Fitting a nanobody to a DUF488 protein

Our target is a DUF488 domain-containing protein from Methanobacteriales. The site is a mostly helical surface, with hydrophobic side chains bordered by charged and polar ones.

Here is the target: MQTGENLGDNIVYTVGHSNIELKKFIKLLKLHKVRSLVDVRSAPYSKYVPQFNKKDLELTLENKGVEYIYLGDKIGGKPKDEKYYINGKVQYNLVEETDAFKEGISVLISVAFCKKTVLMCSEENPYSCHRHHLIAQNLLKRGLKVFHLRGDGTLERAMMEDIQLKLF

And here is the starting nanobody: QVQLVESGGGLVQPGGSLRLSCAASGFTSGILLMNWYRQVPGQGLEWVTSINKKGNTFYADSVKGRFTVSRDNPKSTVSLQMNSLKPEDTGVYYCMAVTRLGKIEAHWGQGTQVTVSS

The two are predicted to dock like this:
Amino acid sequence: MQTGENLGDNIVYTVGHSNIELKKFIKLLKLHKVRSLVDVRSAPYSKYVPQFNKKDLELTLENKGVEYIYLGDKIGGKPKDEKYYINGKVQYNLVEETDAFKEGISVLISVAFCKKTVLMCSEENPYSCHRHHLIAQNLLKRGLKVFHLRGDGTLERAMMEDIQLKLF
Amino acid sequence: QVQLVESGGGLVQPGGSLRLSCAASGFTSGILLMNWYRQVPGQGLEWVTSINKKGNTFYADSVKGRFTVSRDNPKSTVSLQMNSLKPEDTGVYYCMAVTRLGKIEAHWGQGTQVTVSS
């Protein structure tokens, strides 16, 4: 992998924080020279993984020279309005058509242009998360490259998927 | 503070051309990305194109090869050249800038009407 190939104009990285120690998570980001983290969790708070709660995470990242940006209110995977759900399951094809989502994607791209950027959700496995099925798919449609940063430190290139998978 | 004013919309026949302009004023050195969106009748906003500070451009598939986004001199203006226009290009075209003025924010213009009709 060529770390100097992109000053990040057309690349976005993704990661899931899982339940690991915050120090391990930060080491993972530093390994890949990440300078911005975009939090895309609709609910950036949990009793069970408090080390990743928005307030504390933001302060820790800023102290380590990593900018924190919250976009879960625009491109999160669990919108508040029930009209985006069928049988309790979010319909990504409806979410991606909202003005808020489209604006949020442009904001994310703008951050990635300036700094090496990772977007973050909770799940380590990108293929069970909106970061792959909703956000990455829309970035690819805009002509960007997307790489999933895995818990072992490796990168996987995201590819366009079948439309049926977006209904998860 | 950044303010955006679009111009250049109008009525044109299918196959015709229009050139839209977006004039930015205020703290324009903080602009990271300039975008064009359109609102097609009966639909929500559709992203059309983006241009970043380095001049890299990005286009929706529906407009590739027909539309060209560019920065005009002075650098405070972004233009959208629209060629080979089709009736489905009809809509209100909005300029949107993403800025960093302490925090990341989006700023929208008022829009300009483009109508493609016989």

All the structures and effects on binding come from computation rather than experiment, so they may be mistaken. Residues are numbered sequentially along each chain, without an antibody scheme.

At the outset, the nanobody's CDR1 rests on target Ser106, Ser110 and Cys114, CDR2 reaches Phe113 and the loop around Asp9, and CDR3 covers Val107, Val111 and Ile69. The framework joins in too.

We begin with M34I/R100L, a poorer predicted binder than the start. Binder position 34 makes no lasting contact either way. Arg100, however, forms a salt bridge with target Glu67, which leucine only grazes. Losing that pair may outweigh removing a positive charge near target Lys115, though the other mutation could matter too.

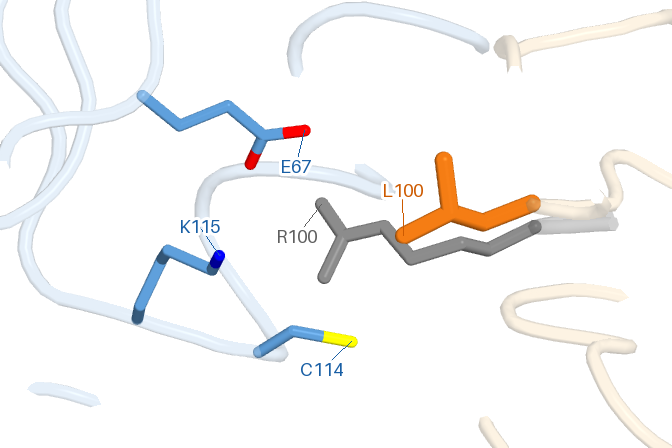
R100L is shown beside target Glu67, Cys114 and Lys115, with the old side chain gray, the new one orange and target residues blue. In every panel, a dashed line is a polar contact in that particular model; the discussion ignores those that don't recur across predictions.

Again from the start, L33M/N52S/N56R/V98I gives higher predicted affinity. Binder Met33 trades target Ser106 for Ile109 and Phe113, while Ile98 picks up Ser106. Arg56 makes a salt bridge with target Asp9 and lies against Phe113, which position 52 still touches. Fuller coverage of the helix plausibly helps, and all four mutations carry forward in the best design so far.

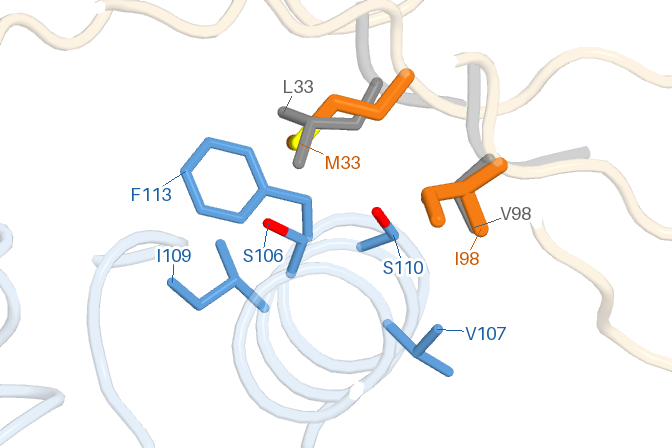
L33M and V98I face target Ser106, Val107, Ile109, Ser110 and Phe113.

On that background, R56E/I98F/I104F/A106G is a much poorer predicted binder. It cannot be placed reliably, so we can only speculate: glutamate may repel target Asp9, and two aromatic rings may crowd target Val107 and Val111.

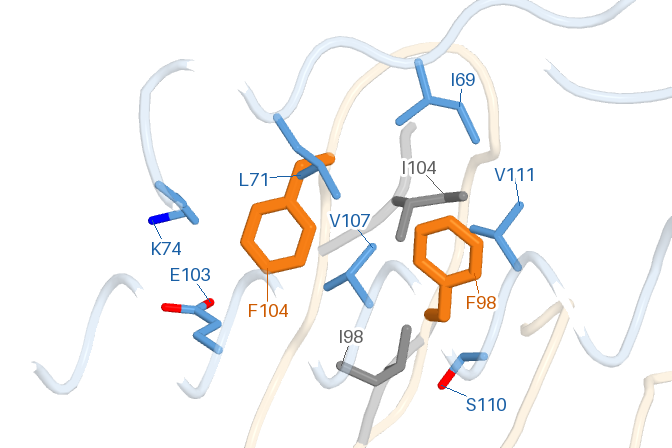
I98F and I104F appear with target Ile69, Val107, Ser110 and Val111.

With L32P/S52N/R56Y/R100I, predicted affinity is lower. The binder gives up its salt bridges to target Asp9 and Glu67, and proline loses leucine's contact with target Cys114. Ile100 finds target Ser110 and Val111, apparently without making up the difference.

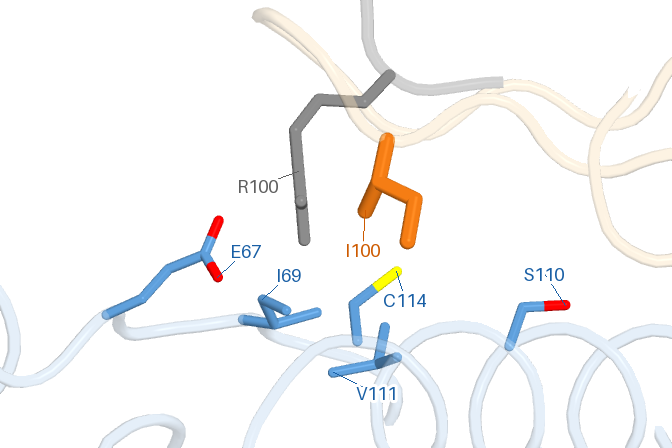
R100I is drawn with target Glu67, Ser110 and Val111.

R56K/F58Y lowers predicted affinity sharply. Lysine keeps arginine's charge but holds neither target Asp9 nor Phe113. Tyr58 hydrogen-bonds to target Asn10 but loses the packing on Phe113 and Leu144. Uncovering that hydrophobic patch is a likely cost.

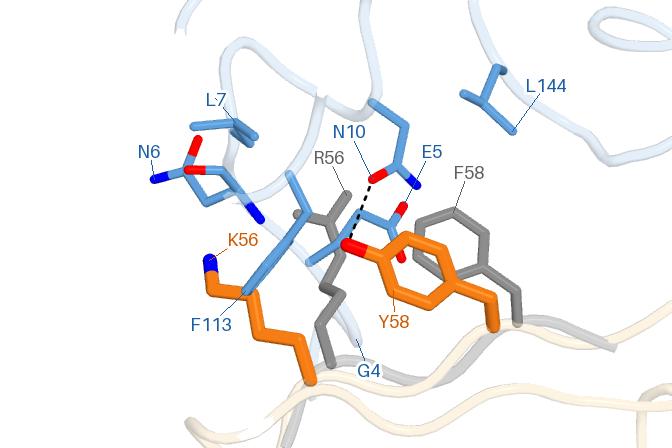
F58Y and R56K are shown with target Asn10, Phe113 and Leu144.

The variant F58L/R100L is a better predicted binder. Leu58 leaves target Asn10 and reaches Ile109 while keeping Phe113 and Leu144, so its partners are all hydrophobic. The salt bridge to target Glu67 goes. Since R100L also appears in a poorer variant, Leu58 is the likelier contributor, though it is not tested alone. Both mutations join the best design so far, where binder Arg56 now hydrogen-bonds to target Asn10.

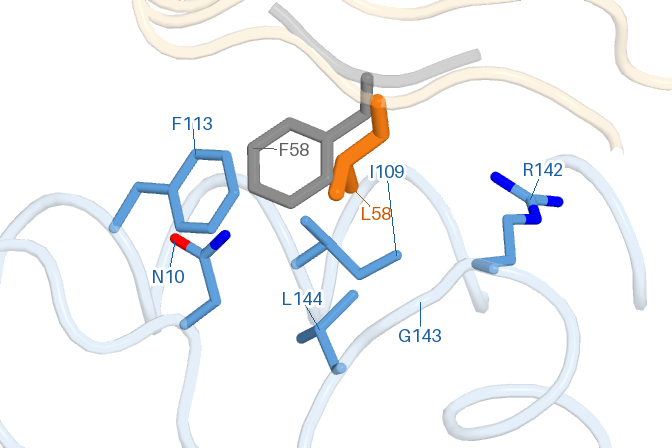
F58L sits among target Asn10, Ile109, Phe113 and Leu144.

From there, L32F/N35G/L58I/A106Q has far lower predicted affinity. The nanobody docks differently: its residue 58 moves to target Glu103 and Val107, while its residue 106 moves from Glu103 to Phe113. We cannot tell which mutation drives this.

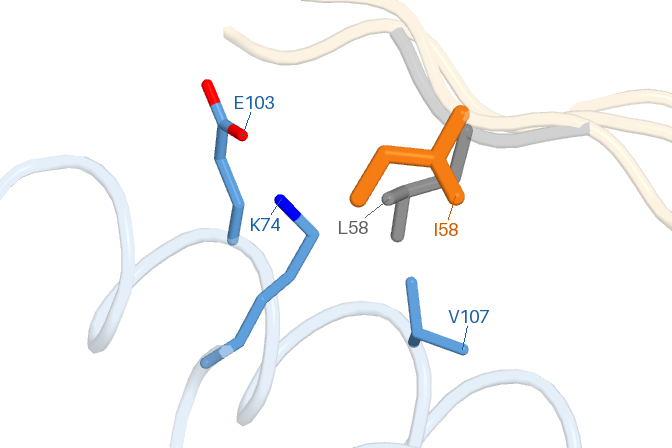
L58I appears with target Lys74, Glu103 and Val107, the old binder overlaid on the new pose.

Next, L32H/R56I/I98T/I104L makes a much poorer predicted binder. Ile56 cannot keep the hydrogen bond to target Asn10. Thr98 gains one to target Ser110 but leaves Ser106, and binder Leu58 slips off target Ile109. New polar contacts seem not to repay these losses.

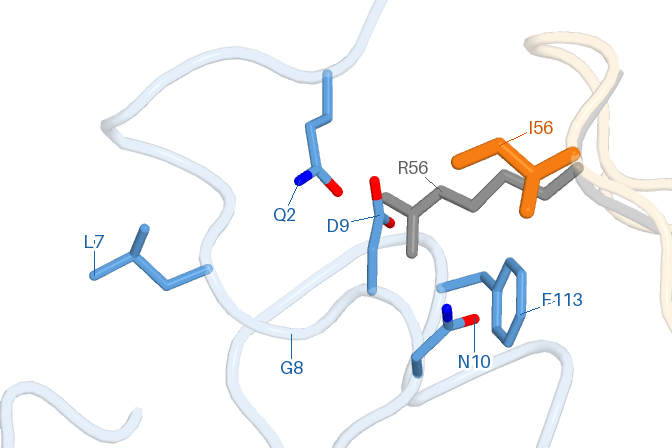
R56I is seen beside target Asp9, Asn10 and Phe113.

For S52A/L58P, predicted affinity falls steeply. The binding arrangement changes, with Ala52 off target Phe113 and Pro58 against Phe113 and Cys114. Proline lacks leucine's reach and may also distort the binder's backbone.

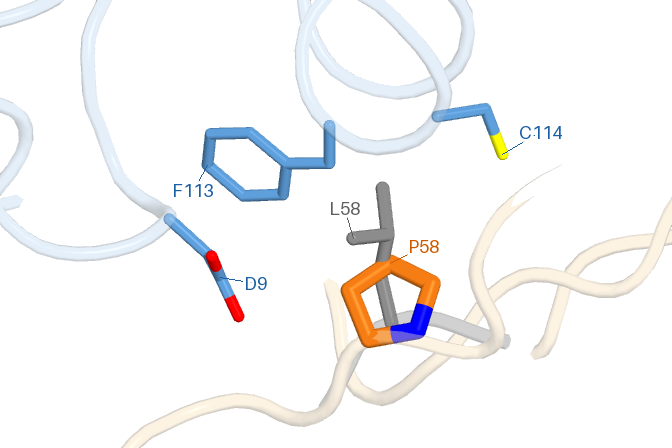
L58P is shown with target Asp9, Phe113 and Cys114, the old binder superimposed on the new pose.

L32G/L100V leaves predicted affinity about the same. Glycine loses the contact with target Cys114, and Val100, like the leucine before it, only brushes the target. This edge seems to contribute little. Neither mutation is kept.

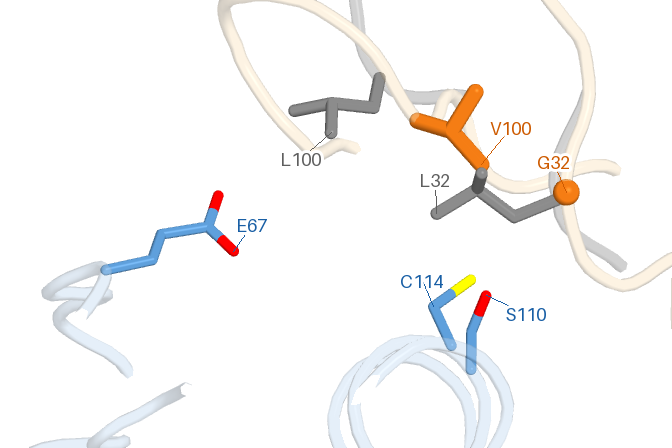
L32G and L100V are drawn with target Glu67, Ser110 and Cys114.

L32I/M96R is a far poorer predicted binder, and no trustworthy complex emerges. Binder Leu32 had touched target Cys114, while Met96 only skimmed Glu103 and Ser106. Arginine may be hard to accommodate there, but the contacts cannot settle it.

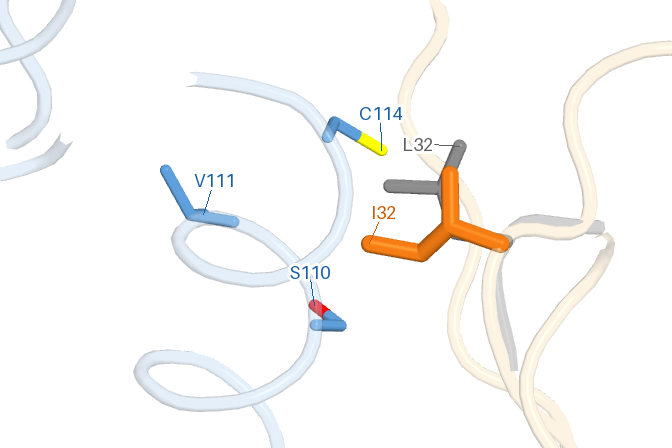
L32I appears near target Ser110, Val111 and Cys114, with the variant placed on the earlier design's pose.

With L32W/R56H, predicted affinity is much lower. Trp32 still meets target Cys114 and His56 still meets Phe113, but the hydrogen bond to target Asn10 disappears, as does binder Leu58's contact with Ile109. These modest changes do not fully explain so large a drop.

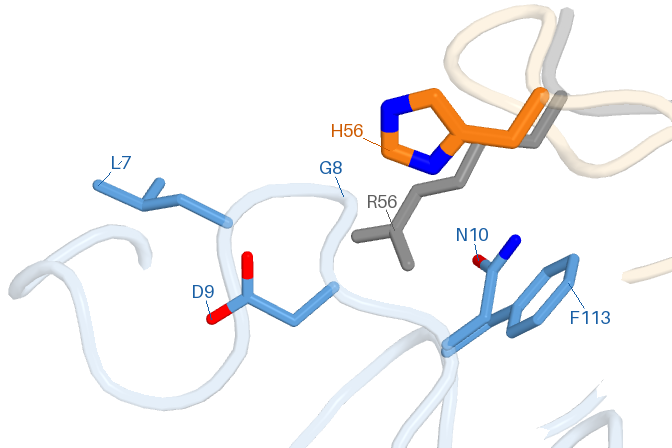
R56H is shown with target Asp9, Asn10 and Phe113.

L58A/I98M yields a much poorer predicted binder, whose position on the target is uncertain. Alanine is probably too short to span target Ile109, Phe113 and Leu144, and methionine may fit around Val107 less well than isoleucine.

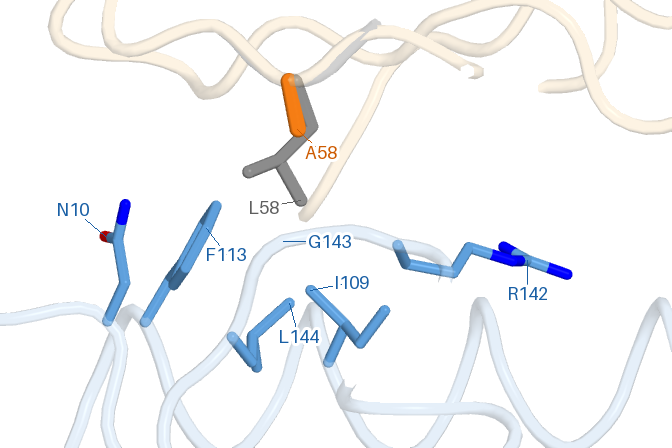
L58A is drawn with target Ile109, Phe113 and Leu144, the variant overlaid on the earlier design's pose.

Now take R56T/I98H/L100S/A106K, where predicted affinity is far lower. His98 adds a hydrogen bond to target Ser110, and binder Lys106 pairs with target Glu103. Yet the framework's Tyr37 and Leu45 lose their hydrogen bonds to target Lys102, suggesting that the larger side chains displace the framework.

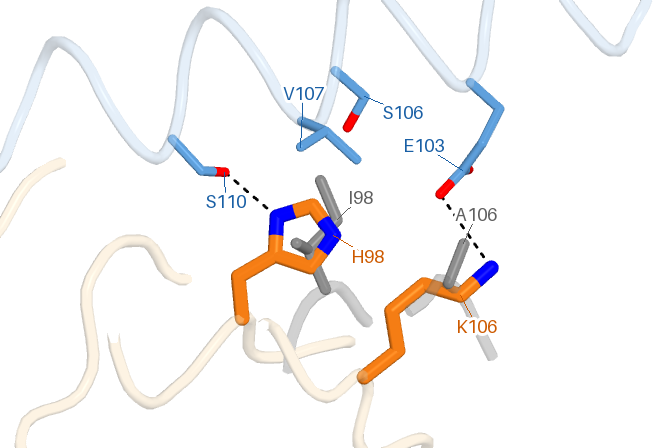
I98H and A106K face target Glu103, Ser106, Val107 and Ser110.

R56W/L58P is also a much poorer predicted binder. Tryptophan spreads over target Ile109, Phe113 and Leu144, but lacks arginine's hydrogen bond to Asn10, and Pro58 scarcely reaches the target. Covering the patch from position 56 apparently cannot compensate.

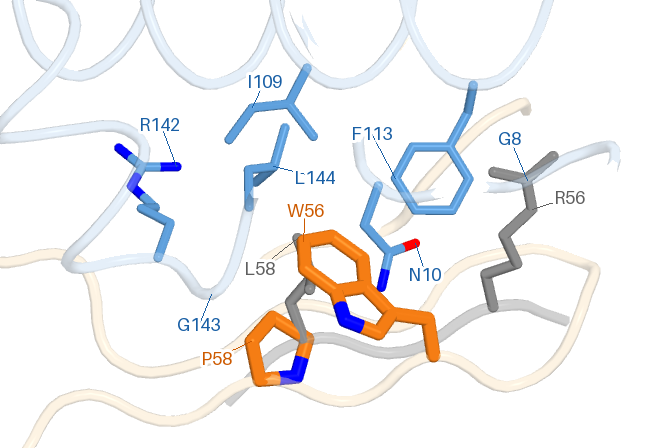
R56W and L58P appear with target Asn10, Ile109, Phe113, Arg142 and Leu144.

After L32I/N35L, predicted affinity is essentially unchanged. Ile32 adds target Ser110 to its Cys114 contact, and binder position 35 still only grazes target Ser106. We keep neither, but tolerance of Ile32 here points toward M96R as the trouble in the earlier pairing.

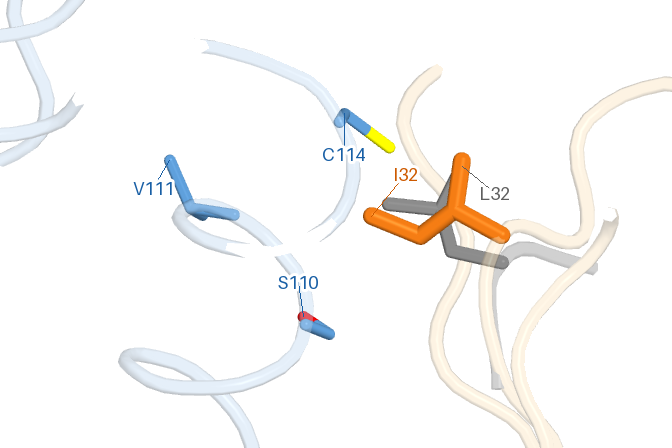
L32I lies beside target Ser110, Val111 and Cys114.

N35Y/R56Q is a comparable predicted binder to the best design so far, which stays in place. Tyr35 hydrogen-bonds to target Ser110 and the Ser106 backbone, and Gln56 to target Asp9. Meanwhile binder Leu58 loses target Ile109 and Leu144, so polar gains and packing losses may cancel.

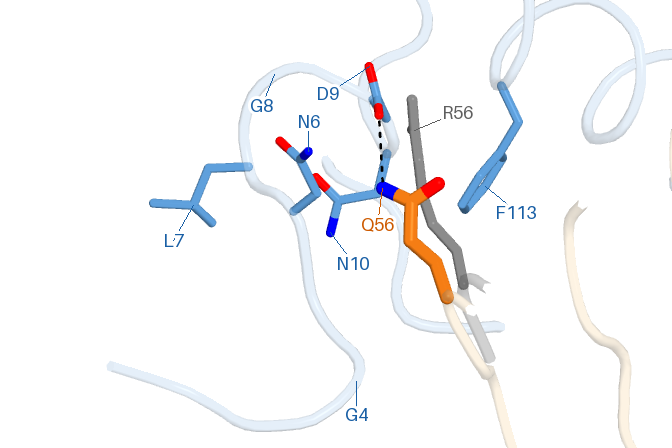
R56Q is drawn with target Asp9, Asn10 and Phe113.

S52P/R56M/L58F/I98V has lower predicted affinity. Pro52 stays on target Phe113, but Met56 loses that ring and the hydrogen bond to Asn10. Phe58 gives up target Ile109, and Val98 gives up target Ser106, plausibly undoing earlier gains.

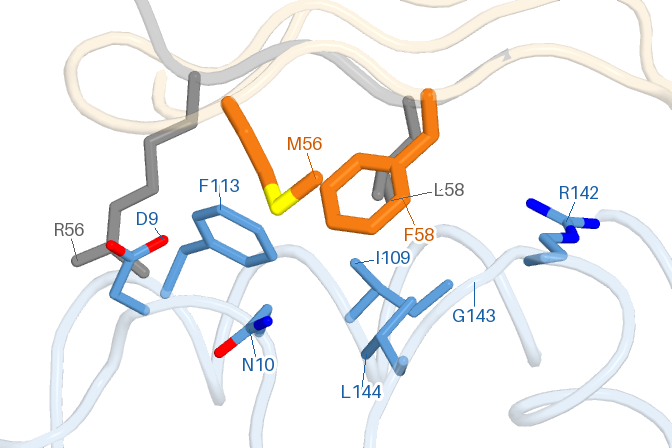
L58F and R56M are shown with target Asn10, Ile109, Phe113 and Leu144.

The best design overall is therefore L33M/N52S/N56R/F58L/V98I/R100L, a far better predicted binder than the start, with a confidently modelled interface.

Its sequence is: QVQLVESGGGLVQPGGSLRLSCAASGFTSGILMMNWYRQVPGQGLEWVTSISKKGRTLYADSVKGRFTVSRDNPKSTVSLQMNSLKPEDTGVYYCMAITLLGKIEAHWGQGTQVTVSS

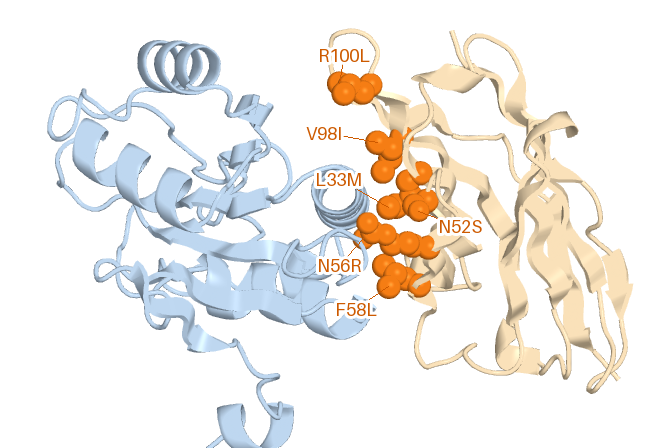
The whole final complex has the target in pale blue and the binder in pale orange, with side chains that differ from the start as orange spheres.

So what does this target want? Because mutations always come in groups, each preference is an inference. The predictions favor aliphatic side chains over the helix and its neighboring patch: binder Met33 and Leu58 on target Ile109 and Phe113, with Leu58 also reaching Leu144, and binder Ile98 across target Ser106, Val107 and Ser110. At binder position 56 they favor arginine, which can lie on target Phe113 while making a polar contact with Asp9 or Asn10. Glutamine does something similar alongside binder Tyr35.

They also favor keeping the framework seated, with binder Tyr37, Leu45 and Trp108 hydrogen-bonded along target Lys102, Glu103 and Ser106. Binder positions 32, 35 and 100 allow some variety, and the salt bridge to target Glu67 appears dispensable. The predictions argue against proline, alanine or tyrosine at binder position 58, aromatic residues at 98, arginine at 96, and extra polar contacts bought at the expense of the central packing.